The starting design is a 112-residue nanobody directed at a DinB-like domain-containing protein from Bacillales.

Target: MLTRPTVNEYPPFYKRYIDLVPEQDLFSFLEQQSKEVDERLRDLPEDKWGYRYAPNKWRLKEVVGHIIDTELIMHFRLFHISRGDHAPLSGFDQEDYIQASPYGAYDPNSLLDYHKNVRQTTLSTLKGLTDDDWLKQGCIDDQPISTRSLAFIIAGHTLHHLNMIKEKYL

Starting binder: EVQLVESGGGLVQAGGSLRLSCVASGIDIEDHDMAWYRQPPGNERDWVATIIGDETFYADSVKGRFTVSRDNAKNTLYLQMNSLEPEDTATYYCWDHNKRIWGQGTLVTVSS

Folding the sequences together gives this model.
């Protein structure tokens, strides 16, 4: 069973996400989480997908788009670092990404299918990693980050936003 | 346009204190994850402190001596530096994690 990263393996910015991930098999958690995203959101009425809980907050559709964006980025970082590549990795501006995104035009079922496909690709990458690969470190924002930290960040970030969706949008 | 402008640096005796300020424009600092970094002369940039919501994090080298905080009404991030030592000599930078933007830096020199 993949073990949880220690606090020295990731920048403090990600502690909040990593701490949310329950003590259980990460692969099973990620598979179940993909199903939960789909099942919780697919049956929502169309007008909910455009809902903002306050002025200047994202529409629900954009929150889901942000989950997708973040997983794509974190998955790329994970893949890159797992190959032993030490080249510094770029960040992204999540507001700029959403503003430039096509998510407003997505049919909600197509958006959920996109998330499912992204998660399936993530899981395929993770299945190929050795014990040594999980412990490899790269550099983001001049701080070390391990391969396994990124896998936990994907899980915790999605969970954070699912909790926020339940609290603010549903 | 997003800008971060640091101030409050200067020359200080060992054991002294300084408060650095970082005034933000083009963003609401309340909504962003913010950090302080420093670059000692001739060295790489080092992480100092991070603030996320109301939660704060510190590098081991500054724990108990430095405090990061913010004033949302003034859109300003602060770094209170106490018990300063010569190894704290550096240019200090404000960092907006969400926008990926650095300030210009403010020089702190701690003399023996």
């Amino acid at each position: 069973m993949l073990t949880r990263p220690t606090v020295n393996e990731y920048p403090p910015f990600y502690k909040r996400y990593i701490d949310l991930v329950p003590e259980q098999d990460l692969f099973s958690f990620l598979e179940q989480q993909s199903k939960e995203v789909d099942e919780r959101l697919r049956d929502l009425p169309e007008d909910k997908w455009g809902y903002r809980y306050a002025p200047n907050k994202w529409r629900l559709k954009e929150v889901v788009g942000h989950i997708i964006d973040t997983e794509l980025i974190m998955h790329f970082r994970l893949f890159h670092i797992s190959r032993g590549d030490h080249a510094p990795l770029s960040g992204f501006d999540q507001e700029d990404y959403i503003q430039a995104s096509p998510y407003g035009a997505y049919d909600p079922n197509s958006l959920l299918d996109y998330h499912k496909n992204v998660r399936q690709t993530t899981l395929s990458t993770l299945k190929g990693l050795t014990d040594d690969d999980w412990l490899k470190q790269g550099c983001i924002d001049d701080q070390p980050i391990s391969t396994r930290s990124l896998a936990f960040i994907i899980a915790g970030h999605t969970l954070h936003h699912l909790n926020m969706i339940k609290e603010k949008y549903l | 346009e997003v800008q971060l402008v640091e101030s409050g640096g200067g020359l200080v005796q060992a054991g002294g204190s300084l408060r650095l300020s970082c005034v933000a424009s083009g963003i609401d600092i309340e909504d962003h994850d913010m950090a302080w970094y420093r670059q000692p002369p001739g060295n790489e940039r080092d992480w100092v402190a991070t603030i996320i919501g109301d939660e704060t994090f510190y590098a081991d080298s500054v724990k108990g001596r430095f405090t990061v905080s913010r004033d949302n009404a003034k859109n300003t991030l602060y770094l209170q530096m106490n018990s300063l030592e010569p190894e704290d000599t550096a240019t200090y930078y404000c960092w907006d994690h969400n926008k990926r933007i650095w300030g210009q830096g403010t020089l702190v020199t701690v003399s023996s």

Side chains from all three binder CDR loops gather around the target's helical Phe13, while CDR3 also reaches the target loops carrying Gly91 to Asp93 and Asp141. Numbering is sequential along each chain, with no antibody scheme. Every structure and outcome here is computed, and nothing has been measured. All replacements are in the binder.

Problem. Arg100 in CDR3 lies against the target's Gly91 and Phe92, pairs with its Asp141 and sits near its Arg77. Does isoleucine in place of Arg100 improve predicted recognition of the target?

Solution. Yes, predicted recognition improves, and the replacement is kept. Ile100 loses the salt bridge but still meets Gly91 and Phe92. Removing a positive charge near Arg77 may outweigh that loss.

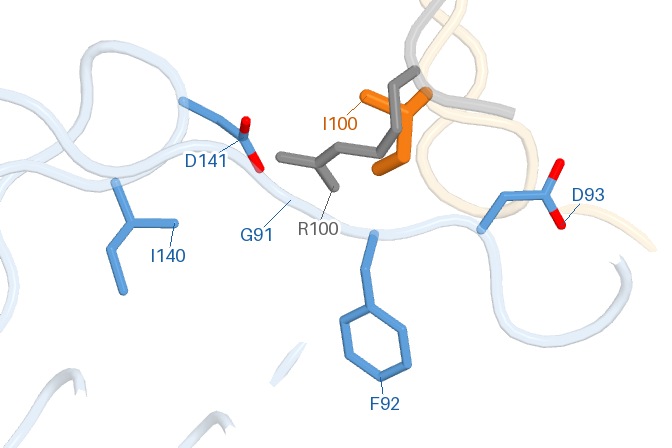
Isoleucine (orange) in place of Arg100 (gray), with target residues including Gly91, Phe92 and Asp141 in blue. Each close-up shows one of several predicted models, with close polar atoms joined by dashes; the text goes by what most predictions agree on, which may be fewer bonds.

Problem. Ile52 in CDR2 touches target Phe13, and Lys99 in CDR3 pairs with target Asp93. Is modelled binding worse or better with methionine in place of Ile52 and aspartate in place of Lys99?

Solution. Far worse, so both are dropped. No reliable complex emerges. Aspartate probably repels Asp93, although the methionine may also contribute.

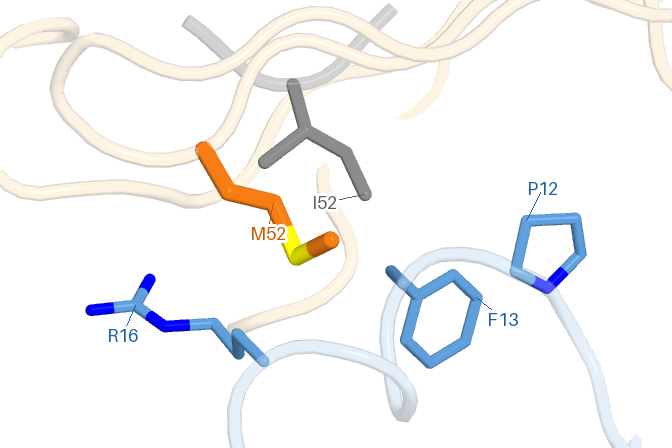
Methionine in place of Ile52, beside target Pro12, Phe13 and Arg16.

Problem. Ile52 and Lys99 therefore still meet target Phe13 and Asp93. What is the net effect on predicted binding of serine in place of Ile52 and arginine in place of Lys99?

Solution. A net gain, and both carry forward. Ser52 still touches Phe13, while Arg99 contacts target Glu95 and bridges to both Asp93 and Asp96. Binder Asp31 and Glu55 gain salt bridges with target Lys57 and Lys15, and binder Asn98 gains a backbone hydrogen bond with target Gln94. Arginine's broad charged group plausibly suits the acidic patch, but this step cannot separate the replacements.

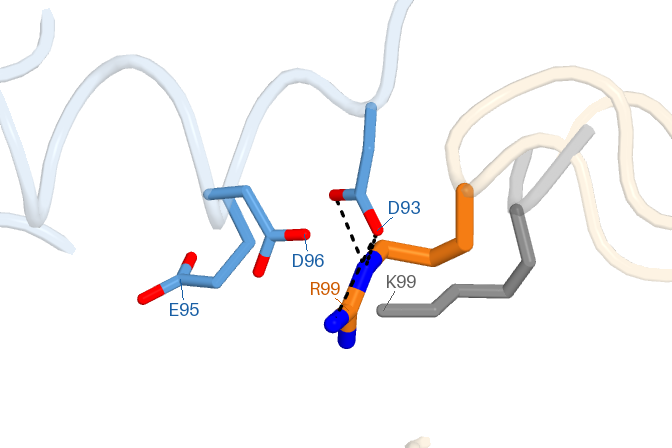
Arginine in place of Lys99, beside target Asp93, Glu95 and Asp96.

Problem. Ser52 touches target Phe13, and Asn98 in CDR3 bonds backbone to backbone with target Gln94. What would you expect phenylalanine in place of Ser52 and glutamine in place of Asn98 to do to binding?

Solution. Probably weaken it, so neither stays. Phe52 reaches target Pro12, Phe13 and Arg16, but Gln98 touches Gln94 without the hydrogen bond, and binder Glu55 loses its salt bridge. The added packing may not repay those losses.

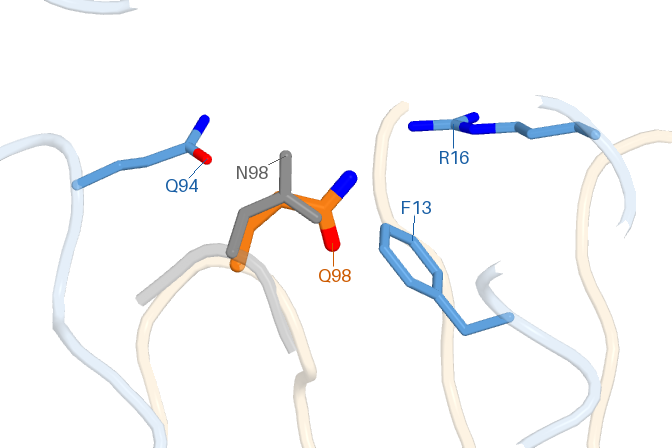
Glutamine in place of Asn98, with target Phe13, Arg16 and Gln94.

Problem. Ile100 rests on target Gly91 and Phe92. If asparagine in place of Ile100 were adopted, would it be worth keeping?

Solution. Yes, predicted binding improves, and it stays. Asn100 retains both contacts and hydrogen-bonds to the Gly91 backbone, suggesting that a compact polar group suits this loop. Binder Arg45 gains a salt bridge with target Asp142, while binder Glu55 loses its own with target Lys15.

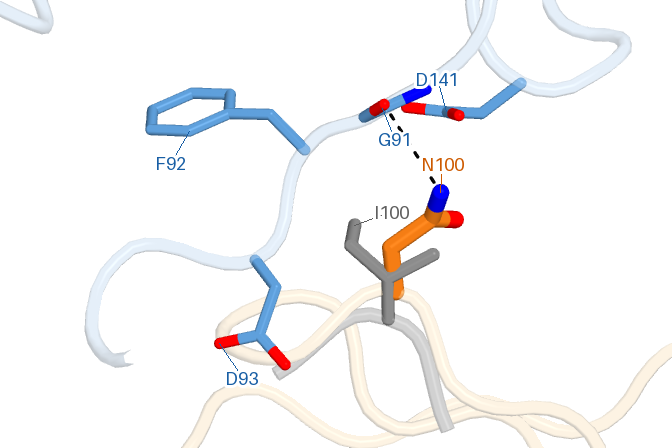
Asparagine in place of Ile100, beside target Gly91 and Phe92.

Problem. Ser52 touches target Phe13, and His97 in CDR3 touches target Phe13 and Tyr14. Do valine in place of Ser52 and tyrosine in place of His97 improve predicted recognition?

Solution. Yes, and both join the best design so far. Val52 adds contact with target Arg16, and Tyr97 keeps both ring contacts while hydrogen-bonding to Tyr14. Binder Ala35 and Thr50 also settle against target Phe13 and Pro12. A snugger fit around Phe13 is the likely reason, with either replacement or both responsible.

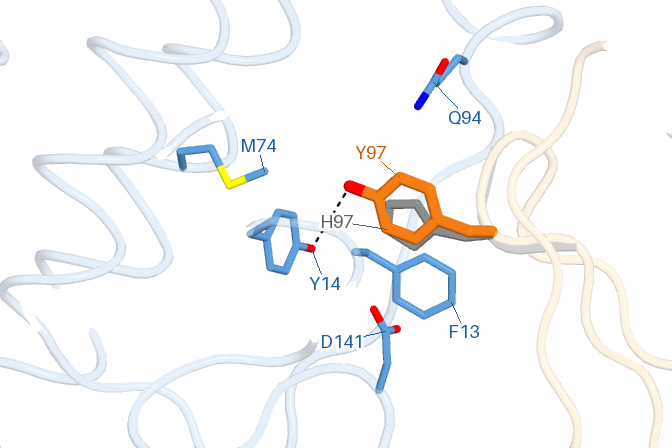
Tyrosine in place of His97, beside target Phe13 and Tyr14.

Problem. Asp33 in CDR1 touches target Phe13 and pairs with target Arg16. Is modelled binding worse or better with glutamate in place of Asp33?

Solution. Worse, so aspartate stays. Glu33 keeps both interactions, but binder Ala35, Thr50 and Phe57 lose their respective contacts with target Phe13, Pro12 and Lys15. The extra methylene may nudge the surfaces apart.

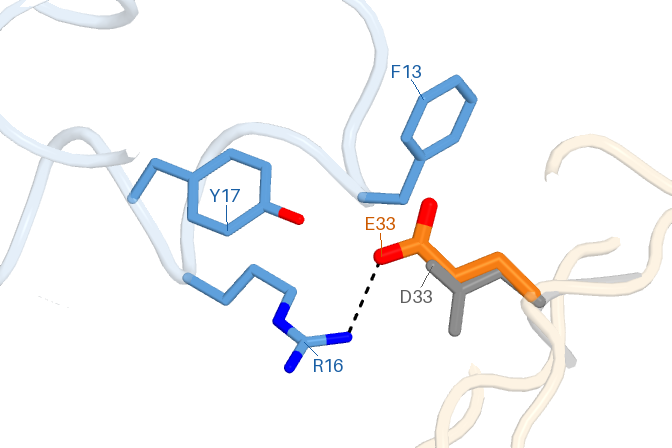
Glutamate in place of Asp33, beside target Phe13, Arg16 and Tyr17.

Problem. Asp33 and Tyr97 both flank target Phe13, and bond to target Arg16 and Tyr14 respectively. What is the net effect on predicted binding of tyrosine in place of Asp33 and isoleucine in place of Tyr97?

Solution. A large net loss, and both are discarded. The binder cannot be placed with confidence. Giving up both the acid and the hydrogen-bonding ring is a plausible cause, though their shares are unknown.

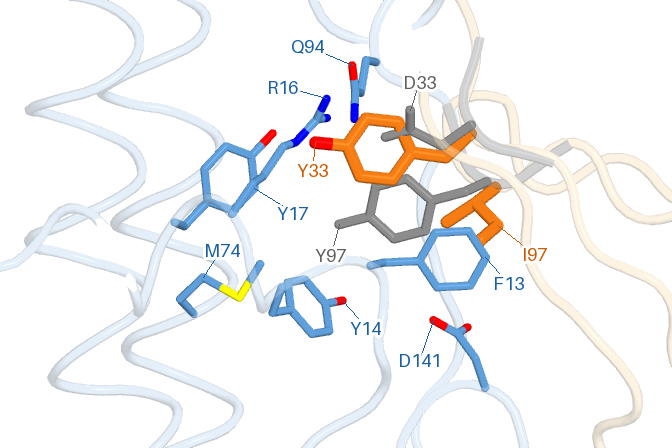
Tyrosine in place of Asp33 and isoleucine in place of Tyr97, overlaid on the earlier pose near target Phe13, Tyr14 and Arg16.

Problem. Asn100 touches target Gly91 and Phe92 and bonds to the Gly91 backbone. What would you expect serine in place of Asn100 to do to binding, if anything?

Solution. Probably nothing, and asparagine stays. Ser100 keeps the packing without the hydrogen bond, and binder Tyr37 stops resting on target Asp141. Being small and polar may matter more here than that particular bond.

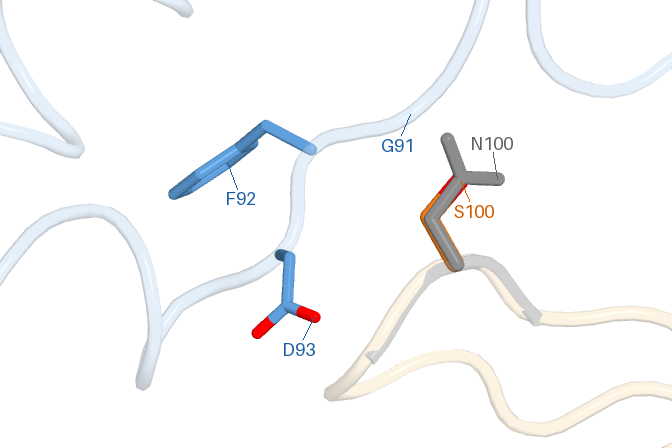
Serine in place of Asn100, beside target Gly91, Phe92 and Asp93.

Problem. Thr50 in CDR2 lies against target Pro12 and Phe13. Would valine in place of Thr50 be worth keeping?

Solution. Not especially; predicted binding barely changes, so threonine remains. The similarly shaped valine makes the same contacts, suggesting that the hydroxyl contributes little.

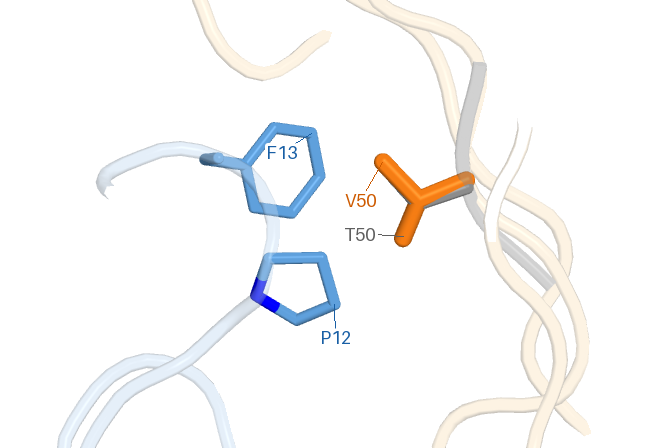
Valine in place of Thr50, beside target Pro12 and Phe13.

Problem. Phe57 in CDR2 covers target Pro12 and Lys15. Does tyrosine in place of Phe57 improve recognition?

Solution. No; predicted recognition is essentially unaffected, and phenylalanine stays. Tyr57 touches the same two residues, so the shared ring probably does the work.

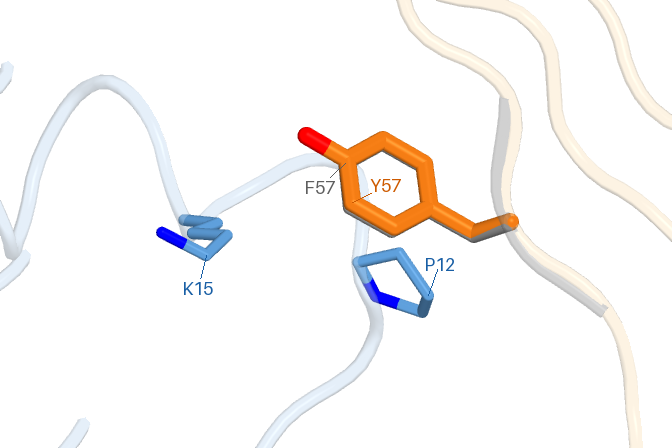
Tyrosine in place of Phe57, beside target Pro12 and Lys15.

Problem. Trp95 in CDR3 contacts target Phe13 and Asp141. Is modelled binding worse or better with valine in place of Trp95?

Solution. Far worse, and tryptophan is retained. The variant has no dependable bound arrangement. Valine is probably too small to span the helix and loop as the indole does.

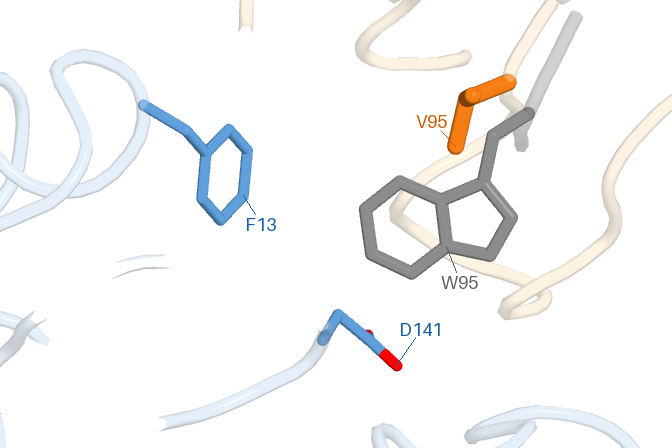
Valine in place of Trp95, with target Phe13 and Asp141.

Problem. Val52 touches target Phe13 and Arg16, and Phe57 touches target Pro12 and Lys15. What is the net effect on predicted binding of leucine in place of both Val52 and Phe57?

Solution. A large net loss, so neither is kept. Leu52 loses Arg16 and Leu57 loses Lys15. Binder Thr50 leaves Pro12, and binder Tyr37 shifts its packing from target Asp141 to Gln143. One or both leucines seem to have the wrong shape for this helix despite being hydrophobic.

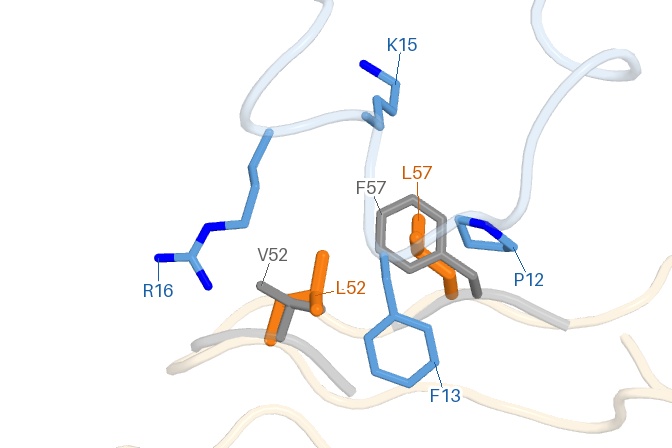
Leucines in place of Val52 and Phe57, with target Pro12, Phe13, Lys15 and Arg16.

Problem. Phe57 still lies over target Pro12 and Lys15. What would you expect arginine in place of Phe57 to do to binding?

Solution. Probably weaken it greatly, so it is dropped. Arg57 touches only Lys15. Losing the ring against proline is a likely cost, and a positive charge beside lysine may add to it.

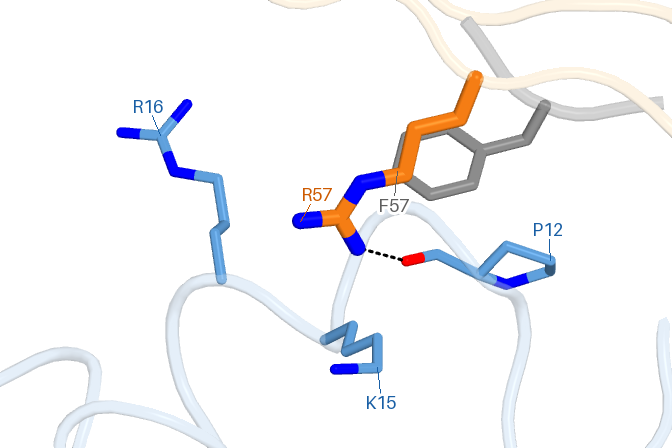
Arginine in place of Phe57, with target Pro12, Lys15 and Arg16.

Problem. Asn100 rests on target Gly91 and Phe92, bonding to the former's backbone. Would tyrosine in place of Asn100 be worth keeping?

Solution. No, predicted binding declines sharply. Tyr100 keeps those interactions and adds target Ser90, but binder Ala35, Tyr37 and Thr50 each lose a contact. The bulky ring may tilt the binder out of its seat.

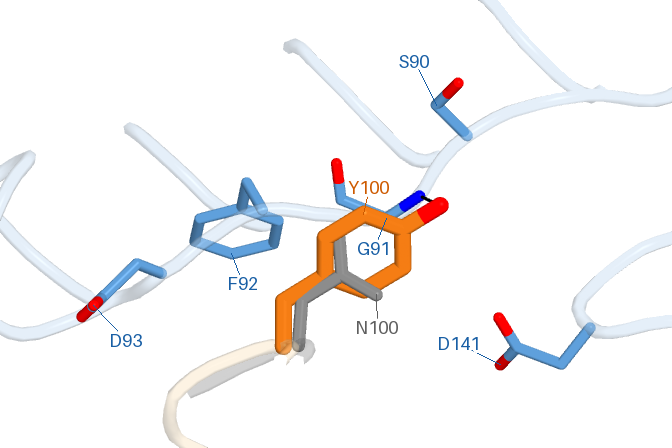
Tyrosine in place of Asn100, beside target Ser90, Gly91 and Phe92.

Problem. The best design so far still has Asn100 against target Gly91 and Phe92. Does lysine in place of Asn100 improve recognition?

Solution. No, predicted recognition worsens greatly, and asparagine stays. There is no trustworthy pose to inspect. Lysine may restore the repulsion from target Arg77 suspected for the original arginine.

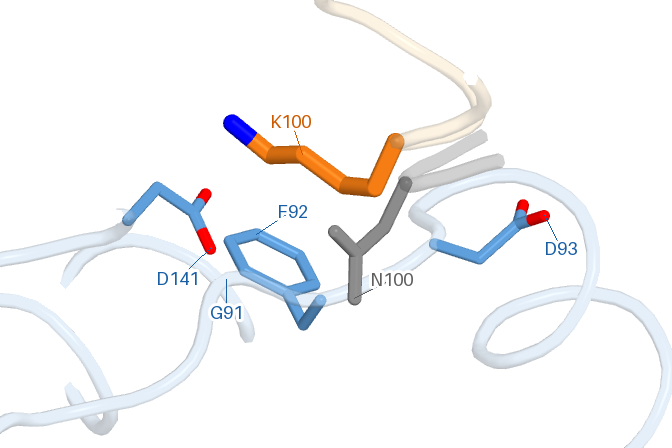
Lysine in place of Asn100, with target Gly91, Phe92 and Asp141.

Problem. Arg99 engages target Asp93, Glu95 and Asp96, while Asn100 meets target Gly91 and Phe92. Is modelled binding worse or better with lysine in place of Arg99 and glutamine in place of Asn100?

Solution. Far worse, and neither is adopted. Gln100 preserves asparagine's interactions, but Lys99 holds only Asp93, and binder Ala35 leaves target Phe13. Reduced coverage of the acidic patch may be responsible, as may glutamine's extra length.

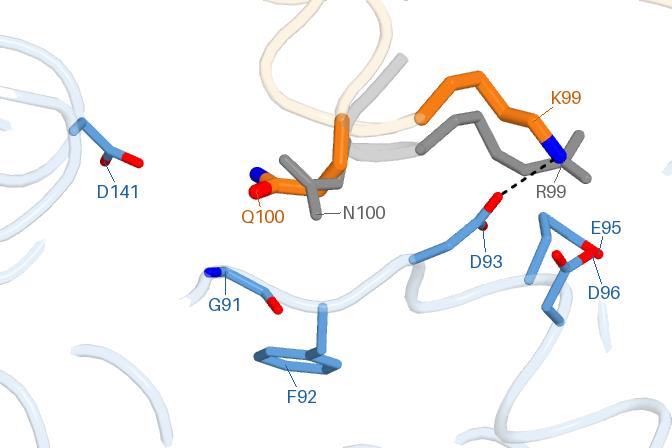
Lysine in place of Arg99 and glutamine in place of Asn100, with target Gly91, Phe92, Asp93, Glu95 and Asp96.

The overall best design carries Val52, Tyr97, Arg99 and Asn100. It is predicted to bind far better than the start, and its interface is modelled with confidence.

Final binder: EVQLVESGGGLVQAGGSLRLSCVASGIDIEDHDMAWYRQPPGNERDWVATIVGDETFYADSVKGRFTVSRDNAKNTLYLQMNSLEPEDTATYYCWDYNRNIWGQGTLVTVSS

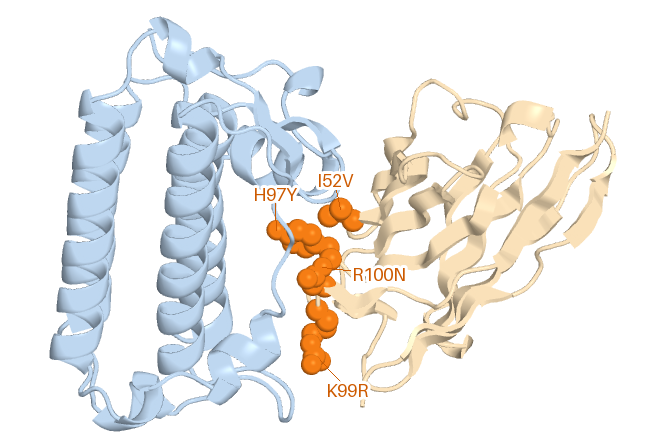
The final complex, with the target pale blue, the binder pale orange and side chains that differ from the start as orange spheres.

The predictions favor a closely fitted pocket around the target's Phe13. On the binder, that means a large aromatic at 95, aspartate at 33 to pair with target Arg16, and valine at 52 together with tyrosine at 97, which bonds to target Tyr14. Against target Pro12, binder position 50 accepts threonine or valine, and position 57 phenylalanine or tyrosine. Framework residues Tyr37, Arg45 and Trp47 add contacts with the target's Asp141 to Gln143, though no step tests them.

Along the target's Gly91 to Asp96, the favored designs have arginine at binder position 99, facing the acids, and a small, neutral, polar residue at 100. The predictions disfavor positive charge or a bulky ring at 100, a longer acid at 33, a small residue at 95 and loss of the ring at 57. An acid at 99 also looks unwise, although it appears only alongside another replacement.